# Nanobody edits against a YabP/YqfC family sporulation protein

The starting design was a 116-residue nanobody (VHH) directed at a YabP/YqfC family sporulation protein from Oscillospiraceae.

Target sequence: MKRKIKQKIKETLAFPAEVIMDSPKIVLEANYNVWIENYIGIIEYSDKEVKVNTADFIVKITGESLLMDFVTNEDLSISGKITSVVYE

Starting nanobody: QVQLQESGGGLVQAGGSLRLSCVASGRTSGLNQYVWFRQAPGKERKFVAAIVNDSPVYAESVKGRFTISRDNAKNTVHLQMNSLKPEDTAVYYCHSHDKSLGEEYWGKGTQVTVSS

In silico complex, binder last:
Amino acid sequence: MKRKIKQKIKETLAFPAEVIMDSPKIVLEANYNVWIENYIGIIEYSDKEVKVNTADFIVKITGESLLMDFVTNEDLSISGKITSVVYE
Amino acid sequence: QVQLQESGGGLVQAGGSLRLSCVASGRTSGLNQYVWFRQAPGKERKFVAAIVNDSPVYAESVKGRFTISRDNAKNTVHLQMNSLKPEDTAVYYCHSHDKSLGEEYWGKGTQVTVSS
Repeated sequence: MKRKIKQKIKETLAFPAEVIMDSPKIVLEANYNVWIENYIGIIEYSDKEVKVNTADFIVKITGESLLMDFVTNEDLSISGKITSVVYE
Repeated sequence: QVQLQESGGGLVQAGGSLRLSCVASGRTSGLNQYVWFRQAPGKERKFVAAIVNDSPVYAESVKGRFTISRDNAKNTVHLQMNSLKPEDTAVYYCHSHDKSLGEEYWGKGTQVTVSS
């Protein structure tokens, strides 16, 4: 239902489908993994800092030995020793 | 051990195109991700594009202009760079990570210079 309604809104307003994005879902597993659903793209990626763009905010992940473990068009995970997750 | 070798850099005018290649040799069976970074003089190395489990992801600054692809048969990753701008001028580095060994590998880099 909810996804069907969002698609109808996009069509009615004549926006490209990408303009009306779902909010991100961010899941922390202790301090070793961050899973992000519904991301837009990567702003910065290094072993110490990853910035991920989303519909609502930038997710800034800081730590050591950071690595993208999993990537699709909509979801990603960052593994490593995570010291902070900040929304900007 | 894994060795990464970049090629395809050079001088090109703004609006032009270049195709970079990264050839992996050695114990490559554990490599399932490749990353392109770039570094302009006096700047930090920055993410450009990656291919992780055959899925591409791009820095927002290059999305729509650059395409990363992988030829598994040749252990080669390509970065097709279109609509080049002077701000794309940098040394481009290929990087890979072996998850089972926890080891990372860097190429020596290839220079890309985009003139206005």

Residues are numbered sequentially along each chain, without an antibody numbering scheme. All structures and outcomes were computed, and nothing was measured in a laboratory.

The nanobody sat against target strands using both framework and loops. Framework F37 and F47 rested on target Y45, with F47 also reaching I42 and M68. Binder E60 made a backbone hydrogen bond with target I42 and also bonded to N53, while binder K63 bonded to the backbone of target I40. In CDR2, V52, S55 and V57 gathered around target V71, and in CDR3, H97 lay against target L67.

Each trial was compared with the baseline, the best design up to that point. Edited positions always belong to the binder.

## Trial 1

Q33→H left the ranking about the same, and the baseline stood. In CDR1, glutamine had only grazed target L67 and M68. Histidine lay against target Y45 and L67 and hydrogen-bonded to Y45 and the M68 backbone. Binder V52 gained target D69, while binder F47 lost M68. The added contacts brought no net gain, for no evident reason.

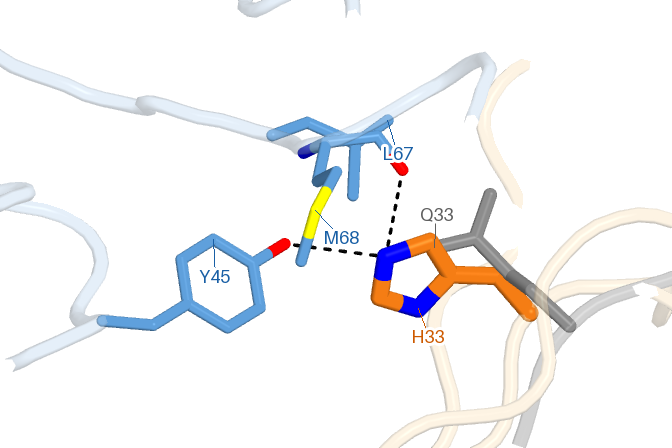
Q33→H beside target Y45, L67 and M68, with the old side chain in gray, the new one in orange and target residues in blue. Dashes in these pictures mark polar contacts in a single prediction; the text goes by what most predictions agree on, which may be fewer bonds.

## Trial 2

A50→L ranked higher and became the baseline. The CDR2 alanine had scarcely reached target M68, whereas leucine pressed against both M68 and Y45. It probably filled a hydrophobic space that a methyl group left open. The gain came even though binder F47 and V57 lost M68 and binder E104 approached the like-charged target D47.

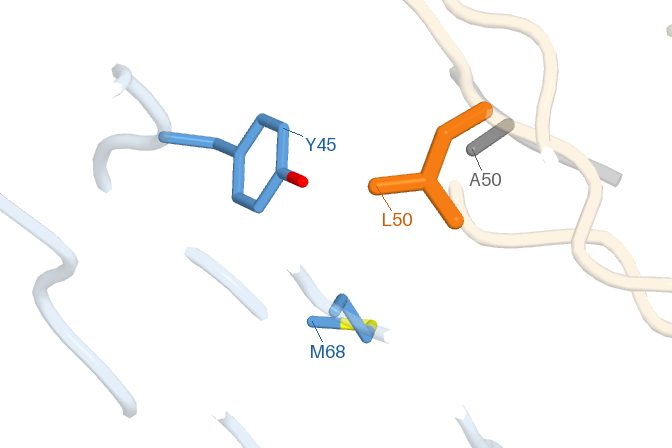
A50→L with target Y45 and M68.

## Trial 3

With S55→R, computed binding went down, and the edit was dropped. Serine in CDR2 had both touched target V71 and hydrogen-bonded to its backbone. Arginine kept the touch but lost the bond, suggesting that a short hydroxyl side chain suited this spot better than a long, charged one.

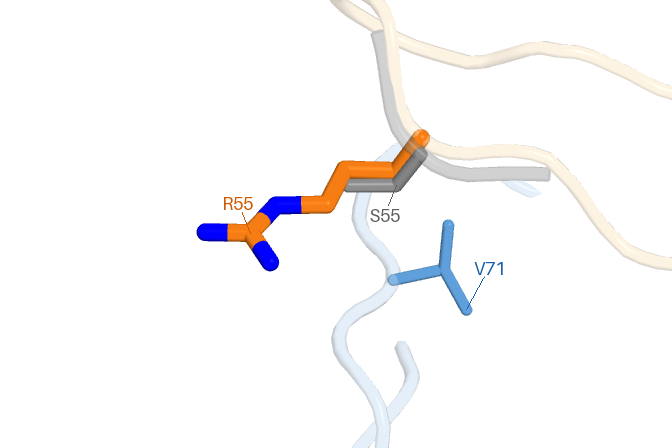
S55→R with target V71.

## Trial 4

V52→I/V57→A/K99→R raised computed binding, and all three edits were carried forward. Isoleucine kept valine's contacts with target M68, D69 and V71 and extended to F70. Alanine at 57 gave up target I42 but retained V71. In CDR3, arginine stayed against target L67 and exchanged lysine's salt bridge with D69 for a hydrogen bond to that residue's backbone.

Binder E60 also recovered its hydrogen bonds with target I42 and N53, and binder E104 was no longer close to target D47. Fuller nonpolar packing at 52 may have helped, but no single edit could be credited.

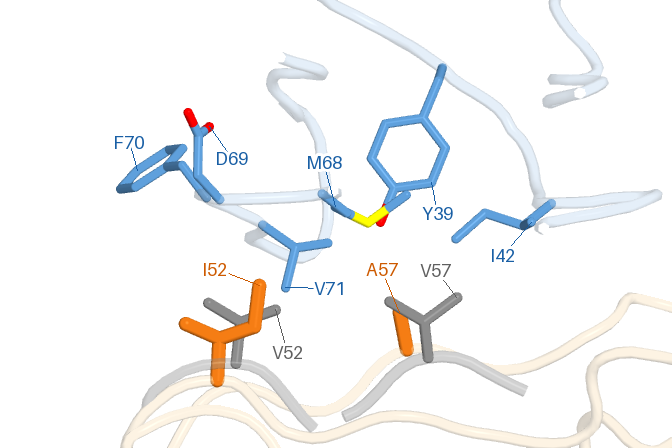
V52→I/V57→A with target Y39, I42, M68, D69, F70 and V71.

## Trial 5

L50→N/I52→S ranked far lower and was discarded. The variant could not be placed reliably on the target, so its contacts were unknown. Together, L50 and I52 had covered target Y45 and the stretch from M68 to V71. Making both polar probably removed much of the hydrophobic core of the interface.

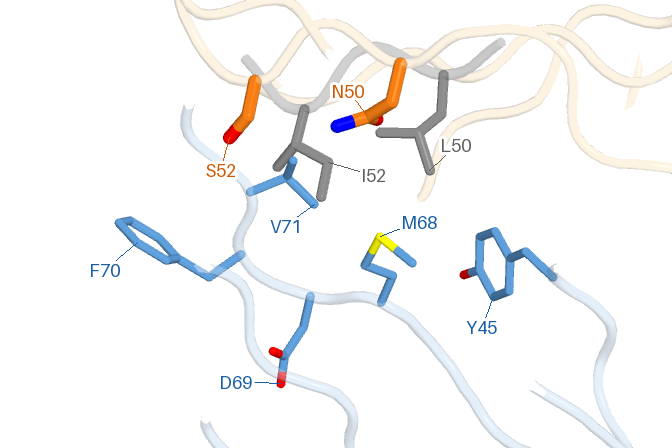
L50→N/I52→S with target Y45, M68, D69, F70 and V71.

## Trial 6

Computed binding fell sharply with I52→E/A59→Y, and neither edit was kept. Glutamate only brushed target D69 and V71, where isoleucine had lain along M68 to V71. In CDR2, A59 had grazed target I42, and tyrosine instead met I43. The nanobody shifted, and binder A57 lost target V71. An acid beside target D69 was plausibly unfavorable, though the bulky tyrosine could also have moved the binder.

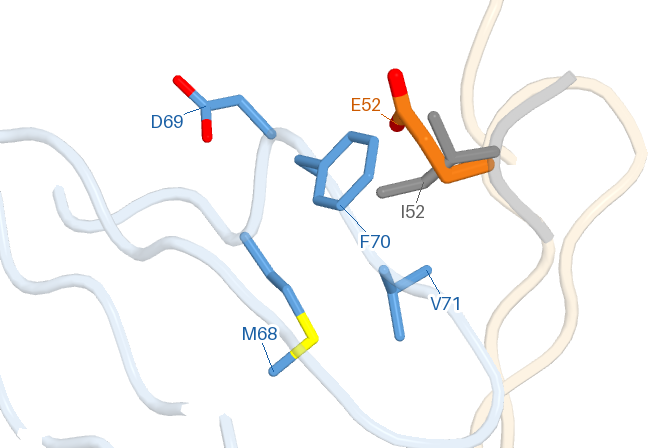
I52→E with target M68, D69, F70 and V71.

## Trial 7

L50→W/I52→R ranked far below the baseline and was set aside. No dependable binding arrangement emerged. Tryptophan may have been too large for leucine's place against target Y45 and M68, and arginine put a charge where isoleucine had made largely nonpolar contacts. Either could have been responsible.

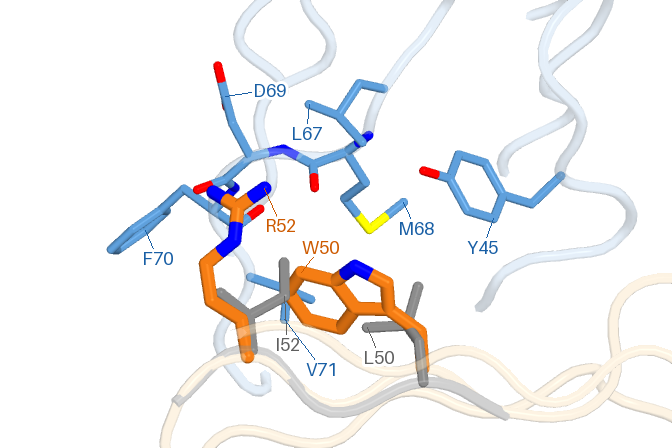
L50→W/I52→R laid onto the earlier design's pose, with target Y45 and L67 through V71.

## Trial 8

Q33→H, now on the baseline from trial 4, again made no real difference to the ranking and was not retained. Here glutamine already hydrogen-bonded to the target M68 backbone. Histidine preserved that bond and added contact with target L67, while binder F37 lost target Y45. The two side chains appeared roughly interchangeable.

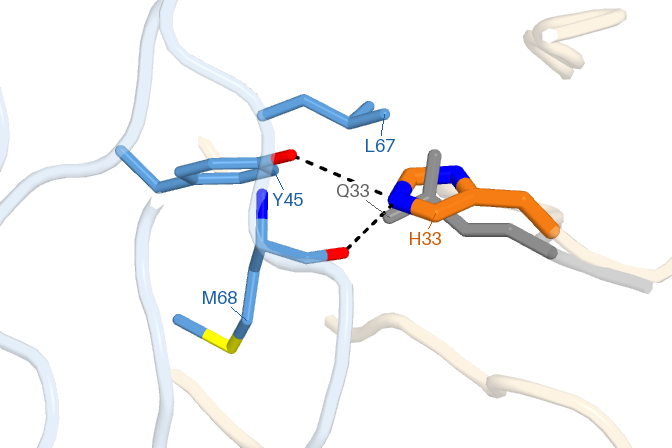
Q33→H with target Y45, L67 and M68.

## Trial 9

D54→G/Y58→S ranked higher and gave a new baseline. CDR2 position 54 had no consistent target contact before or after, and both tyrosine and serine at 58 only skimmed target I42. Binder K63 regained its bond to the target I40 backbone, while F37 lost target Y45 and I52 lost target V71. These contacts did not explain the gain; an indirect effect on the loop's shape was possible.

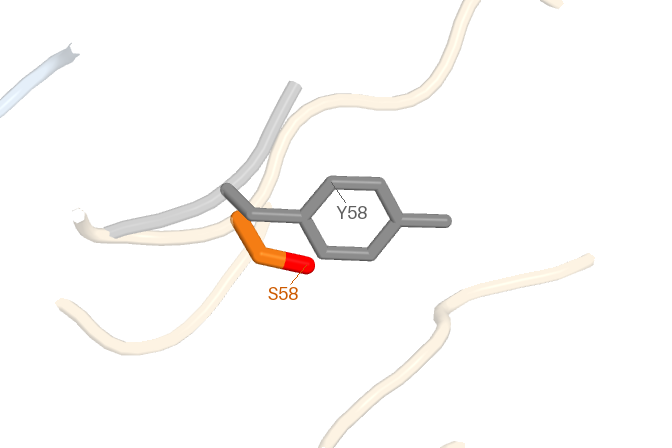
Y58→S, with no target residue near enough to be drawn.

## Trial 10

I52→Y/A59→K/R99→L sent computed binding steeply down, leaving the baseline in place. Tyrosine touched target D69, F70 and V71 and bonded to the D69 backbone, but lacked isoleucine's contact with M68. Lysine at 59 formed a salt bridge with target E44. Leucine at 99 lay against target L67 and D69, without the salt bridge that arginine made to D69 in this baseline.

Binder Q33 and V35 lost their contacts with target Y45, and S55 lost its bond to target V71. The new polar contacts evidently did not make up for the other changes.

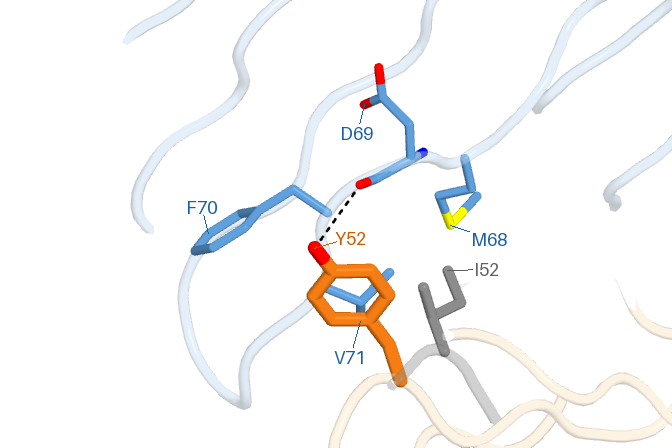
I52→Y with target M68, D69, F70 and V71.

## Trial 11

I52→Y/H97→N also ranked far lower and was rejected. Tyrosine again bonded to the target D69 backbone and lost M68, while asparagine in CDR3 hardly reached target L67, on which histidine had rested. Binder V35 lost target Y45, and A57 lost target V71. The recurring losses at M68 and Y45 suggested that a large ring at 52 disturbed the fit, although tyrosine was never tried alone.

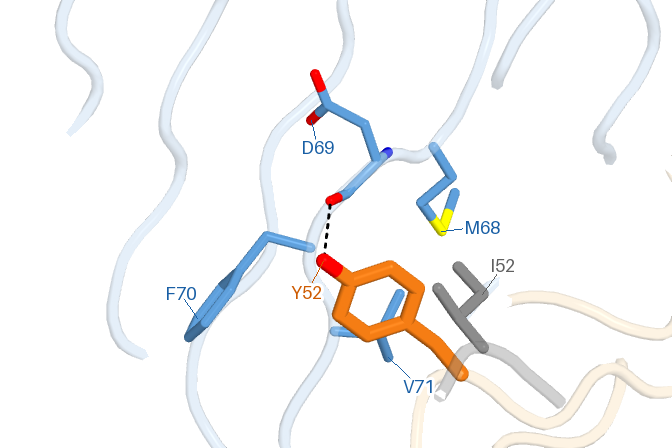
I52→Y with target M68, D69, F70 and V71.

## Trial 12

For V35→A/L50→S, computed binding dropped heavily, and the baseline was unchanged. The complex had no trustworthy predicted arrangement. V35 in CDR1 and L50 had both leaned on target Y45, with L50 also covering M68. Shrinking both probably left the tyrosine ring with too little nonpolar support.

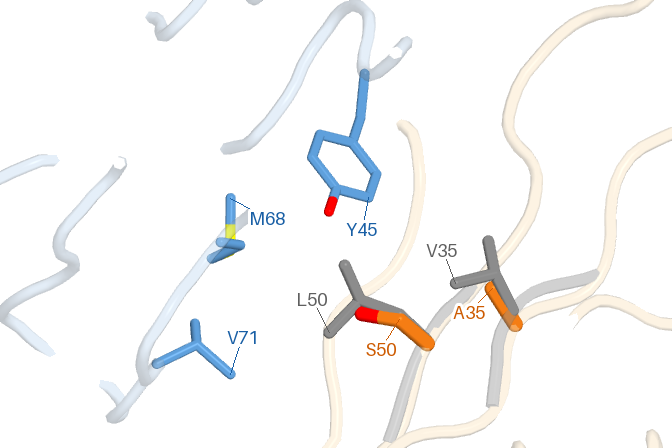
V35→A/L50→S laid onto the earlier design's pose, with target Y45, M68 and V71.

## Trial 13

I52→S/S58→W/R99→Y ranked much lower and went no further. Serine at 52 lost target M68, D69 and F70 and merely grazed V71. Tryptophan at 58, despite its size, made as little contact with target I42 as serine had. Tyrosine at 99 kept target L67 but lost the D69 salt bridge. Binder S55 also lost its bond to target V71, and A57 its contact there, consistent with CDR2 loosening its hold.

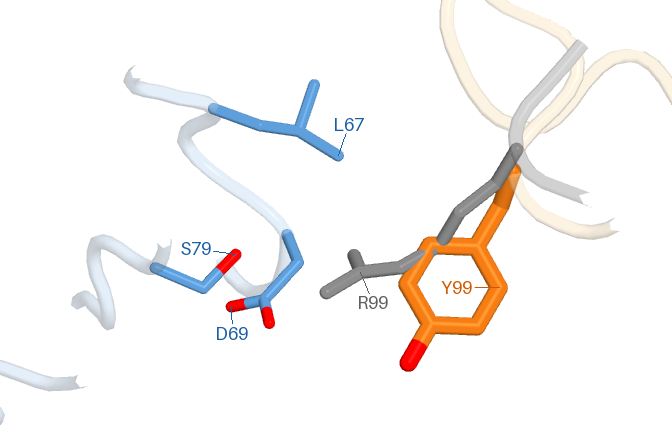
R99→Y with target L67, D69 and S79.

## Trial 14

V35→Y/I52→T/R99→Y brought a large fall in computed binding and was not adopted. Tyrosine at 35 kept target Y45 and added L67 and a bond to the M68 backbone. Threonine, branched like isoleucine but smaller and polar, made only a glancing contact with target V71. Tyrosine at 99 again held target L67 without the salt bridge. Binder L50 lost target Y45 and S55 lost its V71 bond, so the extra contacts in CDR1 seemed to be outweighed by losses in CDR2 and CDR3.

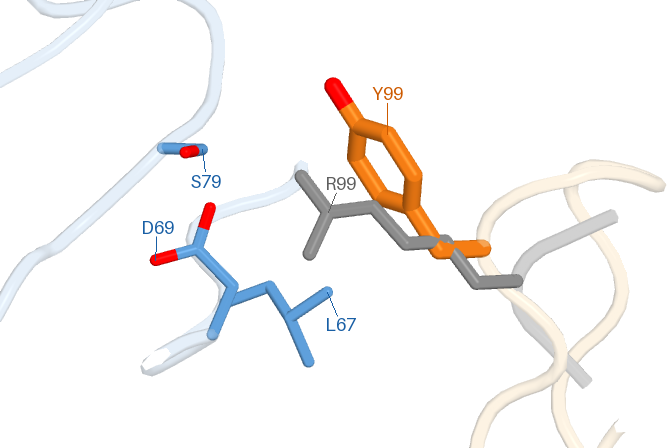
R99→Y with target L67, D69 and S79.

## Trial 15

I52→K/A57→Y/H97→D placed far below the baseline, which was kept. The nanobody could not be positioned with confidence. Charges had replaced I52, against target M68 to F70, and H97, against target L67, while a large ring had replaced A57 beside target V71. Each was a plausible mismatch for these mostly nonpolar surfaces, but their effects could not be separated.

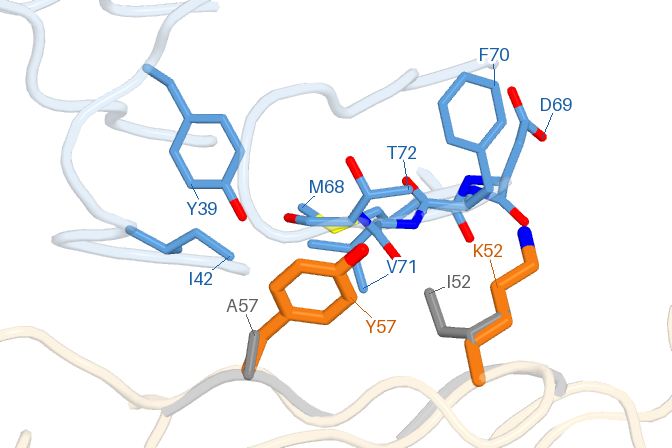
I52→K/A57→Y laid onto the earlier design's pose, with target Y39, I42 and M68 through T72.

## Trial 16

With Q33→H/R99→M, computed binding went up, and both edits joined the baseline. Histidine kept the bond to the target M68 backbone and gained L67, giving up glutamine's bond to Y45. Methionine lay along target L67 and D69, so the salt bridge proved dispensable in this design. Binder I52 traded target F70 for V71, a residue that S55 now also rested on and A57 left.

Because Q33→H had been neutral on earlier baselines, methionine's flexible, nonpolar chain was the likelier contributor, though it was not tested alone.

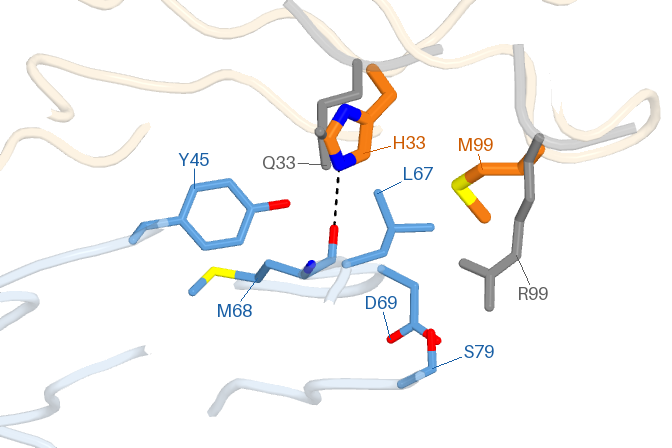
Q33→H/R99→M with target Y45, L67, M68, D69 and S79.

## Trial 17

H33→E/M99→F ranked lower, and both edits were dropped. Glutamate hydrogen-bonded to target Y45 but lost histidine's contact with L67 and its bond to the M68 backbone. An acidic side chain cannot normally donate a hydrogen bond, which may explain that loss. Phenylalanine touched target L67 and D69 as methionine had, so the contacts pointed more toward position 33, without excluding a poorer fit of the ring.

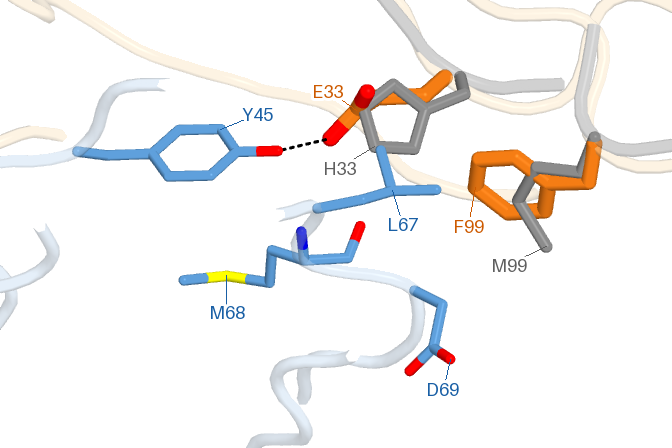
H33→E/M99→F with target Y45, L67, M68 and D69.

## Final design

The best design came from trial 16 and differed from the start by Q33→H/A50→L/V52→I/D54→G/V57→A/Y58→S/K99→M. It ranked far higher than the starting nanobody, and its interface was predicted with confidence.

Final nanobody: QVQLQESGGGLVQAGGSLRLSCVASGRTSGLNHYVWFRQAPGKERKFVALIINGSPASAESVKGRFTISRDNAKNTVHLQMNSLKPEDTAVYYCHSHDMSLGEEYWGKGTQVTVSS

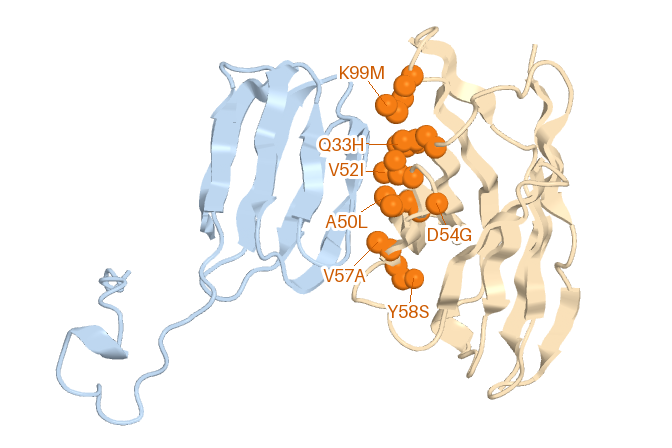
The whole final complex, with the target in pale blue, the binder in pale orange and the side chains that differ from the start as orange spheres.

## What the target wants from a binder

The predictions favored medium-sized aliphatic side chains over target Y45, M68 and V71. Binder L50 and I52 formed this core, with V35 and F47 also supporting target Y45. Leucine at 50 was the only improvement isolated by a single edit. Every variant with a polar, charged or aromatic replacement at 50 or 52 ranked far lower, although each carried other edits too.

Around the core, the predictions favored hydrogen bonds to the target backbone: serine at 55 to V71, histidine or glutamine at 33 to M68, and framework E60 and K63 to I42 and I40. Target L67 was covered by binder H33, H97 and M99. Position 99 did not require a positive charge despite the nearby target D69, and methionine served in the best design.

The predictions argued against arginine at 55 and, less directly, against an acid at 33, asparagine or aspartate at 97, and shrinking 35 and 50 together. New salt bridges or aromatic contacts did not rescue any design that had given up isoleucine at 52.